# Mutating a nanobody against ribonuclease P protein component

The target is the ribonuclease P protein component from Bacteroidota.

Target sequence: MMVRHTFGKAERLKSRKSIDALFKEGQRFNMGSIRVLYRPVAQSGIRVGVGVSARQFKLAVERNRVKRLLRESYRLQKQILAPVVEHCKGLDVFFIYTAPAMPVYSALAPQMEKILTKLNTILAKESN

Starting nanobody, numbered sequentially: DVQLVESGGGLVQAGGSLRLSCAASGFTGRALYMYWGRQAPGKGREWVSGINSEDGGTAYASSVKGRFTISRDNAKNTLYLQMNNLKPEDTALYYCARIVRIGRPVPLYWGQGTQVTVSS

Modelled complex:
Amino acid sequence: MMVRHTFGKAERLKSRKSIDALFKEGQRFNMGSIRVLYRPVAQSGIRVGVGVSARQFKLAVERNRVKRLLRESYRLQKQILAPVVEHCKGLDVFFIYTAPAMPVYSALAPQMEKILTKLNTILAKESN
Amino acid sequence: DVQLVESGGGLVQAGGSLRLSCAASGFTGRALYMYWGRQAPGKGREWVSGINSEDGGTAYASSVKGRFTISRDNAKNTLYLQMNNLKPEDTALYYCARIVRIGRPVPLYWGQGTQVTVSS
């Protein structure tokens, strides 16, 4: 049995209020070139935001490309977080690319894999 | 093709123990995470316990912590769940699941499950 690899509107973290709460109250860690912020929430499901430093990427087209690569690396691997949906009501998460070089998918994907696997372990322990 | 087969379920009195097994076959990708879930009749699925394939870290739902132990045998490609001090509320269809790296996509697979019934 397989699940589709979509990334719909309900899975996007867009609210300024929710993003501000995540950055103020959320937990964080770094994995390679990605900083991760996360916060369990009462709203059902997983909502994802992505970011990149304007200091490191000055052109909007560059920033949009980095964000697209981050979203793609999550979208194709989001099933790694399936256990979280089953033991948390909801999760807000934000991925920030922190390195100066333009990434390629093949470099981001292994980092995202490790991040999502680590989130399973962290969130299972925190729900106890 | 790929297959996850659970076994070891059955009828047991409260306070008793069962050991569940989940045999995996046909997988060519790298397992990233393996876990047990359960579903009581008319209820949603509930995650029970998982093991991170990279570092072997384990985690448990609060409702089973201290009573259940997840383990694996990589040589036999088998995941286990030791269930002690069983309670009527543990009655459910127990299934194992595997998150597997197969190139670009990372699909989730699960088995049909094995029934555990705990009588009071």
């Amino acid at each position: 049995m397989m699940v589709r690899h979509t990334f719909g509107k309900a899975e996007r973290l867009k609210s300024r209020k929710s993003i501000d709460a995540l950055f103020k109250e959320g937990q964080r860690f770094n994995m390679g070139s990605i900083r991760v912020l996360y916060r369990p929430v009462a709203q059902s499901g997983i909502r994802v935001g992505v970011g990149v430093s304007a200091r490191q990427f000055k052109l909007a087209v560059e920033r949009n490309r980095v964000k697209r690569l981050l979203r793609e690396s999550y979208r194709l691997q989001k099933q790694i977080l399936a256990p979280v949906v089953e033991h948390c009501k909801g999760l807000d998460v934000f991925f920030i690319y922190t390195a100066p070089a333009m990434p390629v998918y093949s470099a981001l994907a292994p980092q995202m894999e490790k991040i999502l696997t680590k989130l399973n372990t962290i969130l299972a322990k925190e729900s106890n | 093709d790929v297959q996850l087969v659970e076994s070891g379920g059955g009828l047991v009195q409260a306070g008793g123990s069962l050991r569940l097994s989940c045999a995996a076959s046909g997988f060519t990708g790298r397992a990233l995470y393996m876990y047990w879930g359960r579903q009581a009749p008319g209820k949603g699925r509930e995650w029970v316990s998982g093991i991170n394939s990279e570092d072997g870290g384990t985690a448990y739902a609060s409702s089973v912590k201290g009573r259940f132990t997840i383990s694996r045998d990589n040589a036999k490609n088998t995941l286990y769940l030791q269930m002690n001090n069983l309670k009527p509320e543990d009655t459910a269809l127990y299934y194992c699941a595997r998150i597997v790296r197969i190139g670009r996509p990372v699909p989730l697979y699960w088995g049909q499950g094995t029934q555990v019934t705990v009588s009071s």

All structures and binding effects here are computed rather than measured, so they may be mistaken.

## I99Y and V106S

Note on I99Y with V106S: predicted binding goes down. Both mutations sit in the nanobody's CDR3 loop, where one adds an aromatic ring and the other trades a hydrophobic side chain for a small polar one. Neither the starting sequence nor this variant can be placed reliably on the target, so contacts offer no explanation. The parent sequence stays.

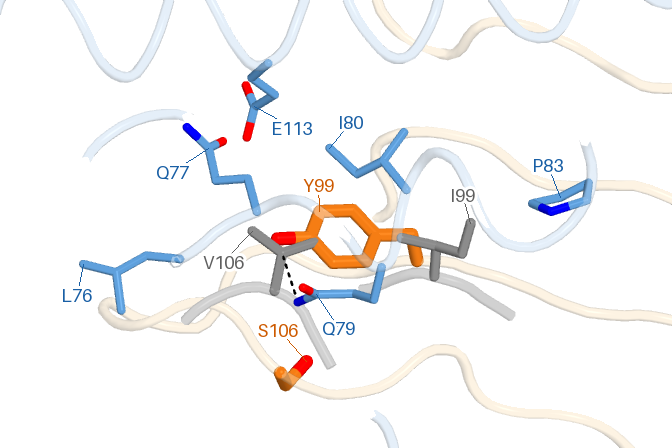
I99Y and V106S, with old side chains in gray, new ones in orange, and target L76, Q77, Q79, I80, P83 and E113 in blue. In every panel, a dashed line is a polar contact in that particular model; the text goes by what most predictions agree on, which may be fewer bonds.

## R101Y and L108V

Swap in R101Y and L108V and the nanobody ends up a weaker predicted binder. CDR3 loses a positive charge and has a hydrophobic side chain shortened. Its position on the target remains uncertain, and this variant alone cannot assign blame. The pair is dropped.

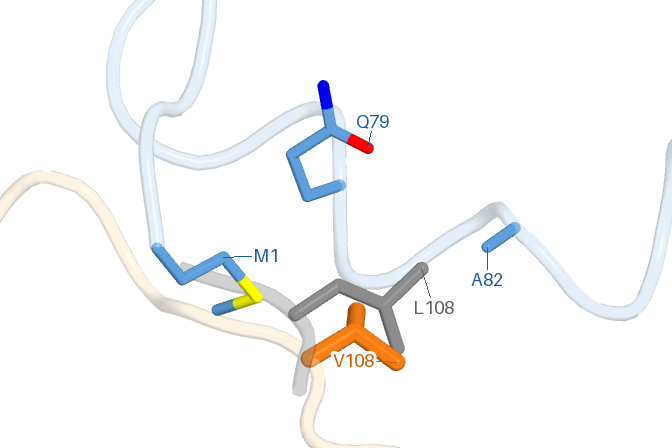
L108V near target M1, Q79 and A82.

## N52S

Binding-wise, the N52S variant is predicted to be essentially unchanged. The asparagine's contacts are uncertain, and the smaller serine finds no consistent target partner from this spot in CDR2. The parent sequence keeps N52.

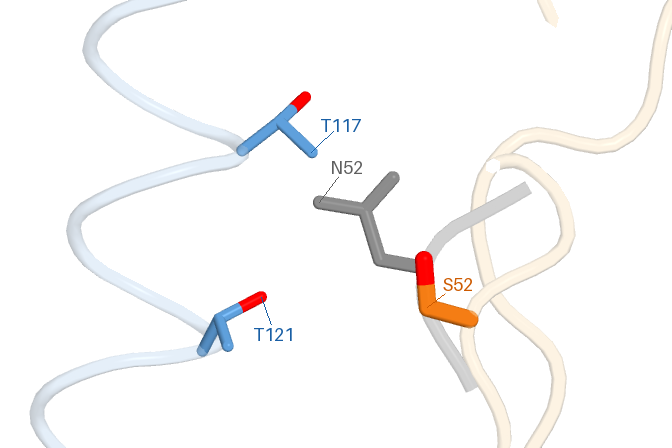
N52S near target T117 and T121.

## L32N and I99M

Here is the call for L32N with I99M: modelled binding is down. A CDR1 leucine turns polar, while a branched CDR3 side chain becomes more flexible. Lost hydrophobic packing could be the cost, but there is no dependable bound structure to check. Neither mutation is kept.

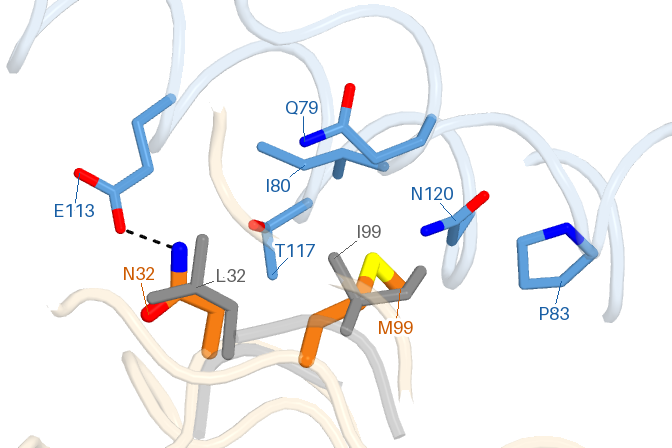
L32N and I99M among target Q79, I80, P83, E113, T117 and N120.

## R30H

There is reason to expect that R30H makes binding neither stronger nor weaker. A long, positive CDR1 side chain becomes a mostly neutral ring, and the binding geometry is unresolved either way. R30 stays.

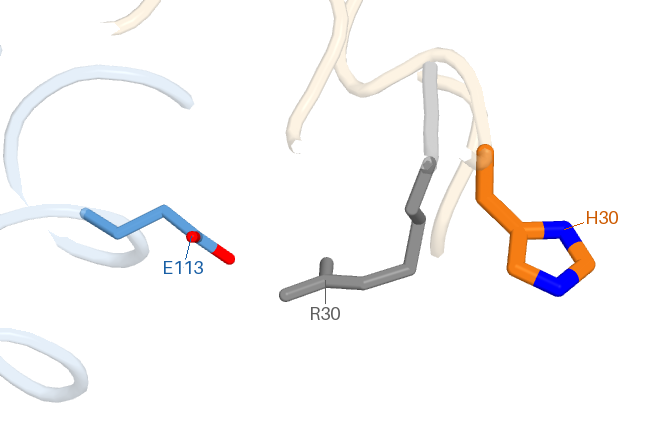
R30H with target E113.

## G29S and R30S

Looking at G29S with R30S, the predicted binding verdict is neutral. Serines replace a flexible glycine and a charged arginine in CDR1, without settling how the nanobody docks. The starting design is still the parent sequence.

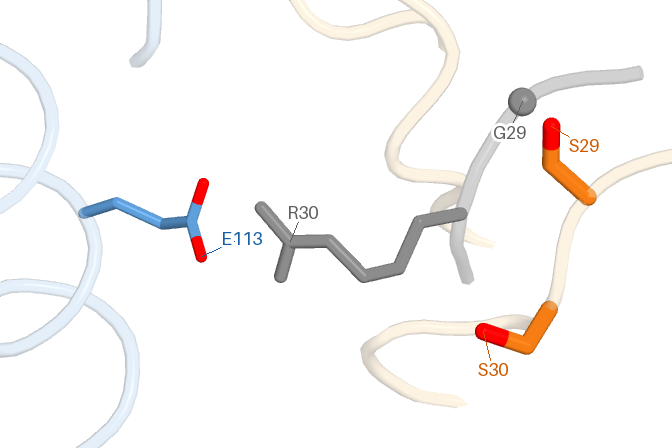
G29S and R30S with target E113.

## L108V

Note on L108V alone: predicted binding goes up. The nanobody now takes a defined position, with this CDR3 valine resting against target Q79. The shorter side chain may fit more easily beside the target helix. This also suggests that R101Y was the liability in the earlier pair. L108V joins the parent sequence.

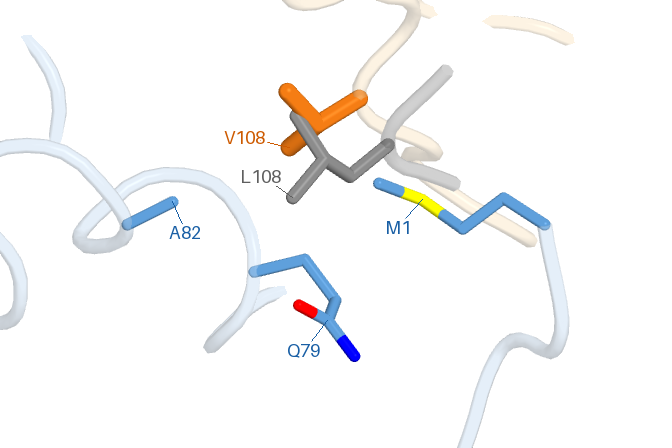
L108V beside target M1, Q79 and A82.

## R101Q

Swap in R101Q and the nanobody is predicted to bind much like the parent sequence. In CDR3, R101 lies against target Q77, hydrogen bonds to it and forms a salt bridge with target E113. Glutamine offers just a hydrogen bond to E113, and binder E54 loses its salt bridge to target K114. Perhaps in compensation, binder P105 meets target L76, and binder V106 makes a backbone-to-backbone hydrogen bond with that same leucine. R101 stays.

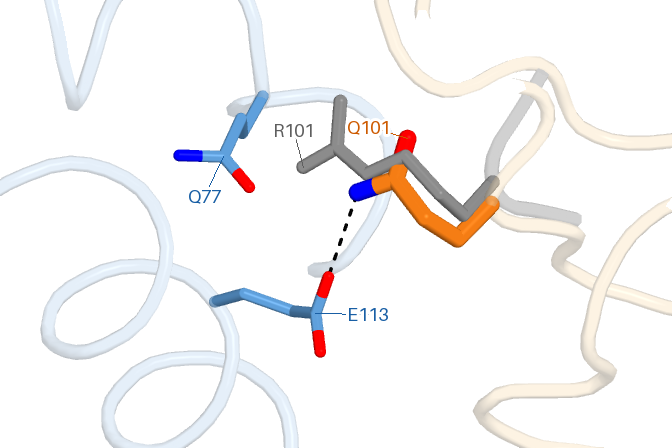
R101Q with target Q77 and E113.

## Y33F and N52D

Binding-wise, the variant with Y33F and N52D is predicted to be impaired. In the parent sequence, CDR1's Y33 sits against target P83, T117 and N120, while CDR2's N52 grazes target T117, K118 and T121. Removing the hydroxyl and adding a negative charge leaves the docking uncertain. Either mutation could be responsible, and both are dropped.

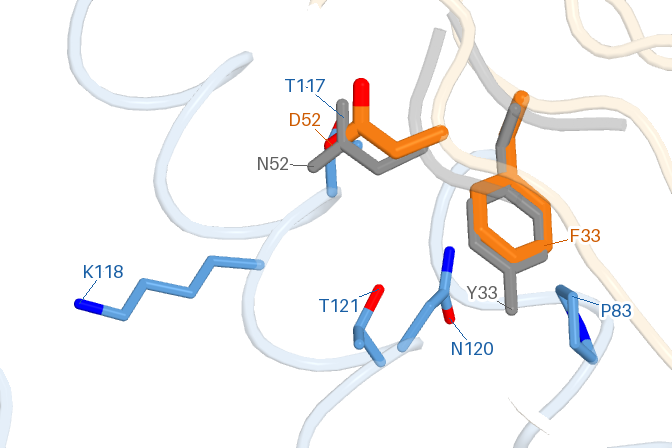
Y33F and N52D with target P83, T117, K118, N120 and T121.

## A31V and G57D

Here is the call for A31V with G57D: computed binding is up. Position 31 in CDR1 has no lasting target contact before or after. In CDR2, G57 only brushes target T121, whereas aspartate rests on it and forms a salt bridge with target K125. The backbone of binder W47 also gains a hydrogen bond to target H87. The new charge pair is a plausible cause, though this variant does not isolate it. Both mutations carry forward.

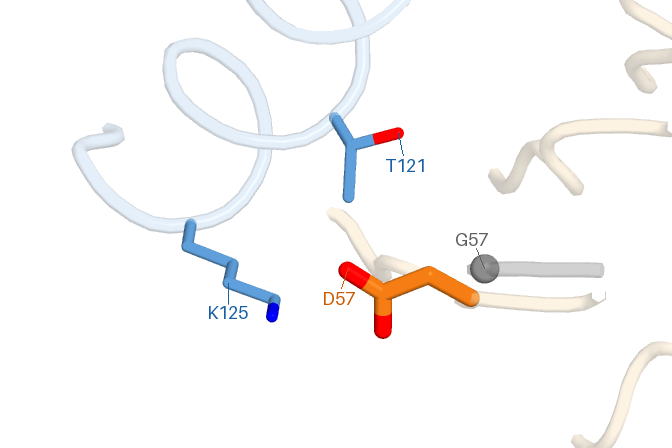
G57D with target T121 and K125.

## D57S and V106E

There is reason to expect that D57S with V106E makes binding much weaker. Serine removes the charge that pairs with target K125, and glutamate puts a charge where V106 meets the hydrophobic target I80. Either could hurt, and the nanobody no longer has a reliable placement. The parent sequence stands.

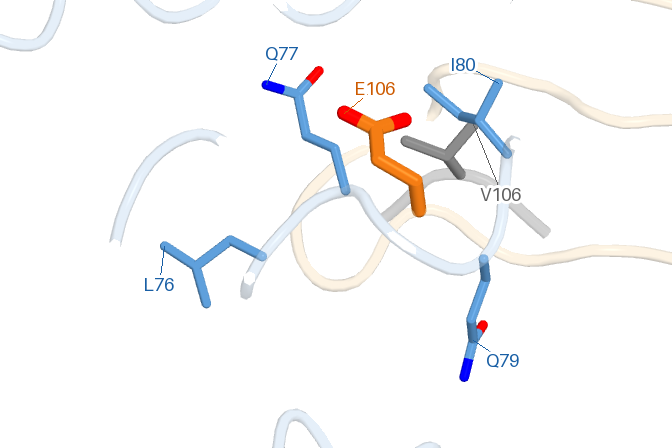
V106E near target L76, Q77, Q79 and I80.

## S53A

Looking at S53A, the modelled binding verdict is neutral. Neither serine nor alanine holds a target contact at this CDR2 position, which may be why the hydroxyl matters so little. S53 stays.

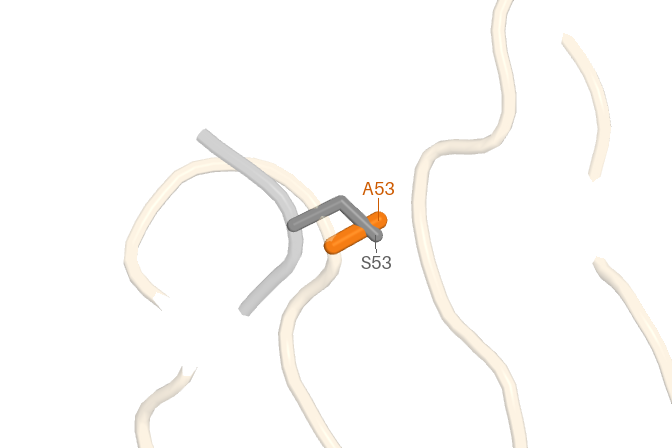
S53A, with no target residue near enough to draw.

## A59Q and V108N

Note on A59Q with V108N: predicted binding goes down. CDR2's A59 nestles against target T121 and K125, while the longer glutamine meets target A124 instead. V108 skims target Q79 and A82 in the current parent sequence, and asparagine leans on Q79.

Some contacts appear elsewhere, including a hydrogen bond from binder N52 to target T121. However, binder R30 loses its salt bridge to target E113, and binder Y35 and W47 lose hydrogen bonds to target E86 and H87, respectively. The polar replacements may shift the whole interface. Neither is kept.

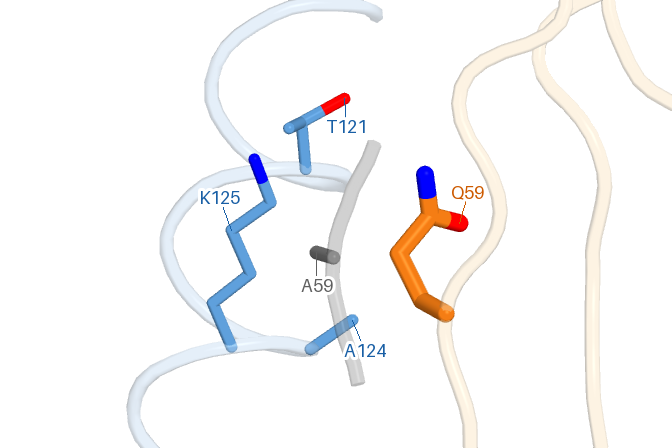
A59Q with target T121, A124 and K125.

## R30Y

Swap in R30Y and the nanobody ends up a weaker predicted binder. Arginine's salt bridge to target E113 disappears, and tyrosine finds no stable partner. Among other shifts, binder R104 replaces R101 in hydrogen bonding to target Q77, and binder W47 loses its bond to target H87.

Histidine and serine were tolerated here in the starting design, so the charge may matter only once the nanobody is well seated, or tyrosine's bulk may be the trouble. R30 stays.

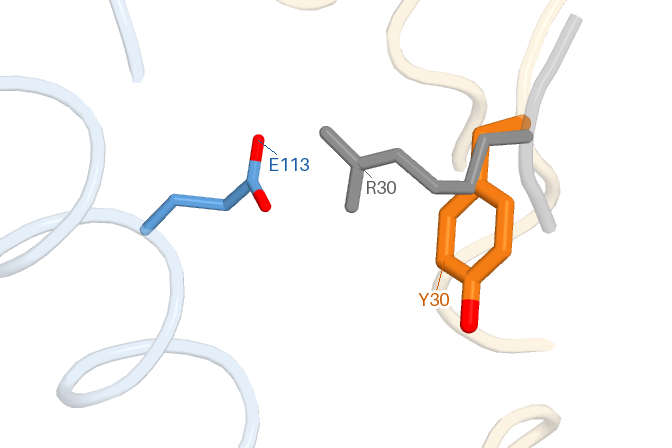
R30Y with target E113.

## R104I and P105R

Binding-wise, the variant with R104I and P105R is predicted to be improved. Binder position 104 only grazes target L76 with either side chain, and position 105 has no persistent contact before or after. Binder R45 even loses a salt bridge to target E86. The contacts do not explain the gain, although replacing proline could let CDR3 adopt a more suitable shape. Both mutations enter the parent sequence.

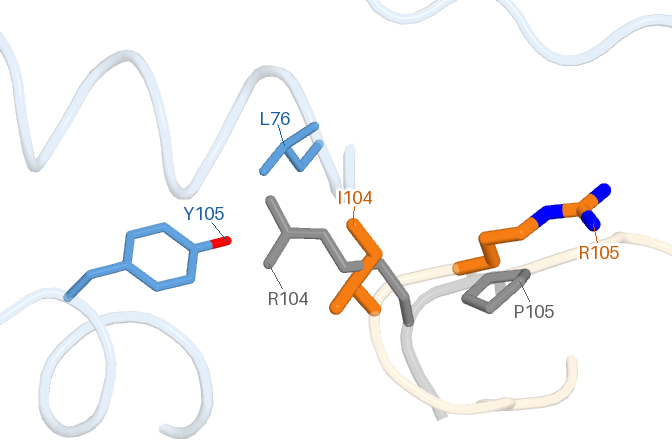
Binder mutations R104I and P105R with target L76 and Y105.

## I99W

Here is the call for I99W: predicted binding is down. Isoleucine fits against target I80 and P83. Tryptophan keeps P83, touches target Q79 and hydrogen bonds to its backbone, but gives up I80. New hydrogen bonds elsewhere do not rescue the variant. Since tyrosine and methionine here also appeared in poorer variants, albeit with other mutations, a compact, branched side chain seems to suit this patch. I99 stays.

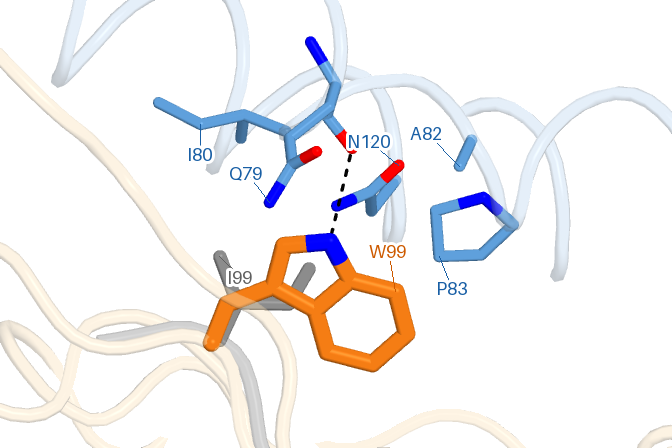
I99W among target Q79, I80, A82, P83 and N120.

## V31A and R105P

There is reason to expect that V31A with R105P makes binding much weaker. Both restore starting residues. Position 31 still has no regular target partner, while proline makes glancing contact with target L76 and Q79, which arginine did not.

Binder Y35 loses its hydrogen bond to target E86, and binder A59 leaves target T121, though contacts form with target L76 and N128. These exchanges hardly explain so large a drop, and an effect on loop shape is only a guess. Neither reversal is kept.

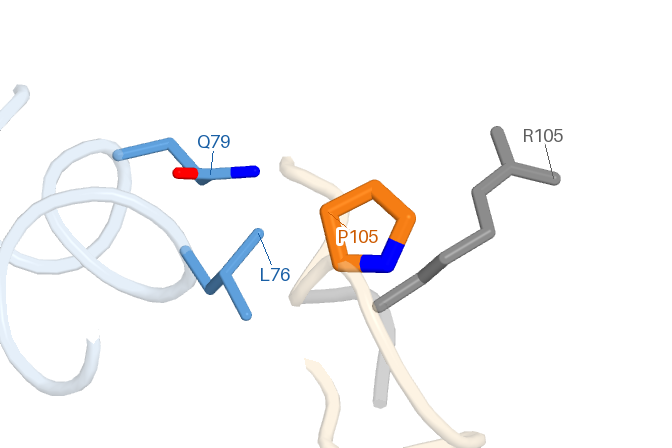
R105P near target L76 and Q79.

## The final sequence

The best design carries A31V, G57D, R104I, P105R and L108V. Its predicted binding is far better than the starting design's, and its interface is modelled with moderate confidence.

Final nanobody: DVQLVESGGGLVQAGGSLRLSCAASGFTGRVLYMYWGRQAPGKGREWVSGINSEDGDTAYASSVKGRFTISRDNAKNTLYLQMNNLKPEDTALYYCARIVRIGIRVPVYWGQGTQVTVSS

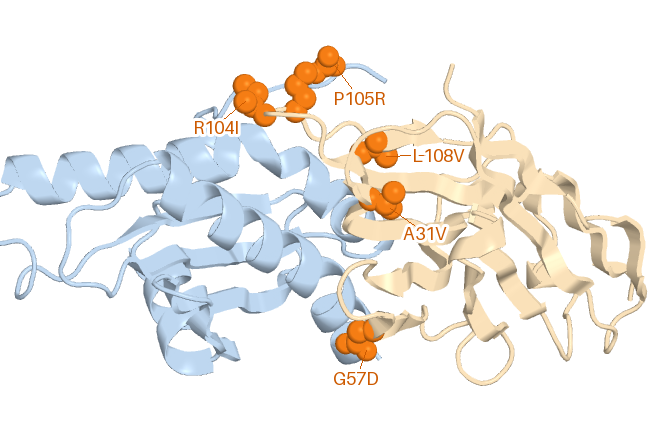
The final complex, with the target in pale blue, the binder in pale orange and side chains that differ from the start as orange spheres.

## What this target wants from a binder

The predictions favor a hydrophobic center over target I80 and P83, supplied by the binder's aliphatic L32, I99 and V106 and aromatic Y33, Y35 and W47. Around it they favor complementary charges: binder R30 and R101 face target E113, binder E54 faces target K114, and binder D57 faces target K125. Glutamine is tolerated at 101. Binder Y35 and Y95 add hydrogen bonds to target E86.

Small nonpolar side chains look preferable at binder positions 59 and 108. V31, I104 and R105 are worth keeping together despite little direct contact, as their separate contributions are unknown.

The predictions disfavor tryptophan at 99, tyrosine at 30 and probably tyrosine at 101. More tentatively, because the evidence comes from paired mutations, they argue against polar or charged replacements at 32, 59, 106 and 108, and against combining Y33F with N52D.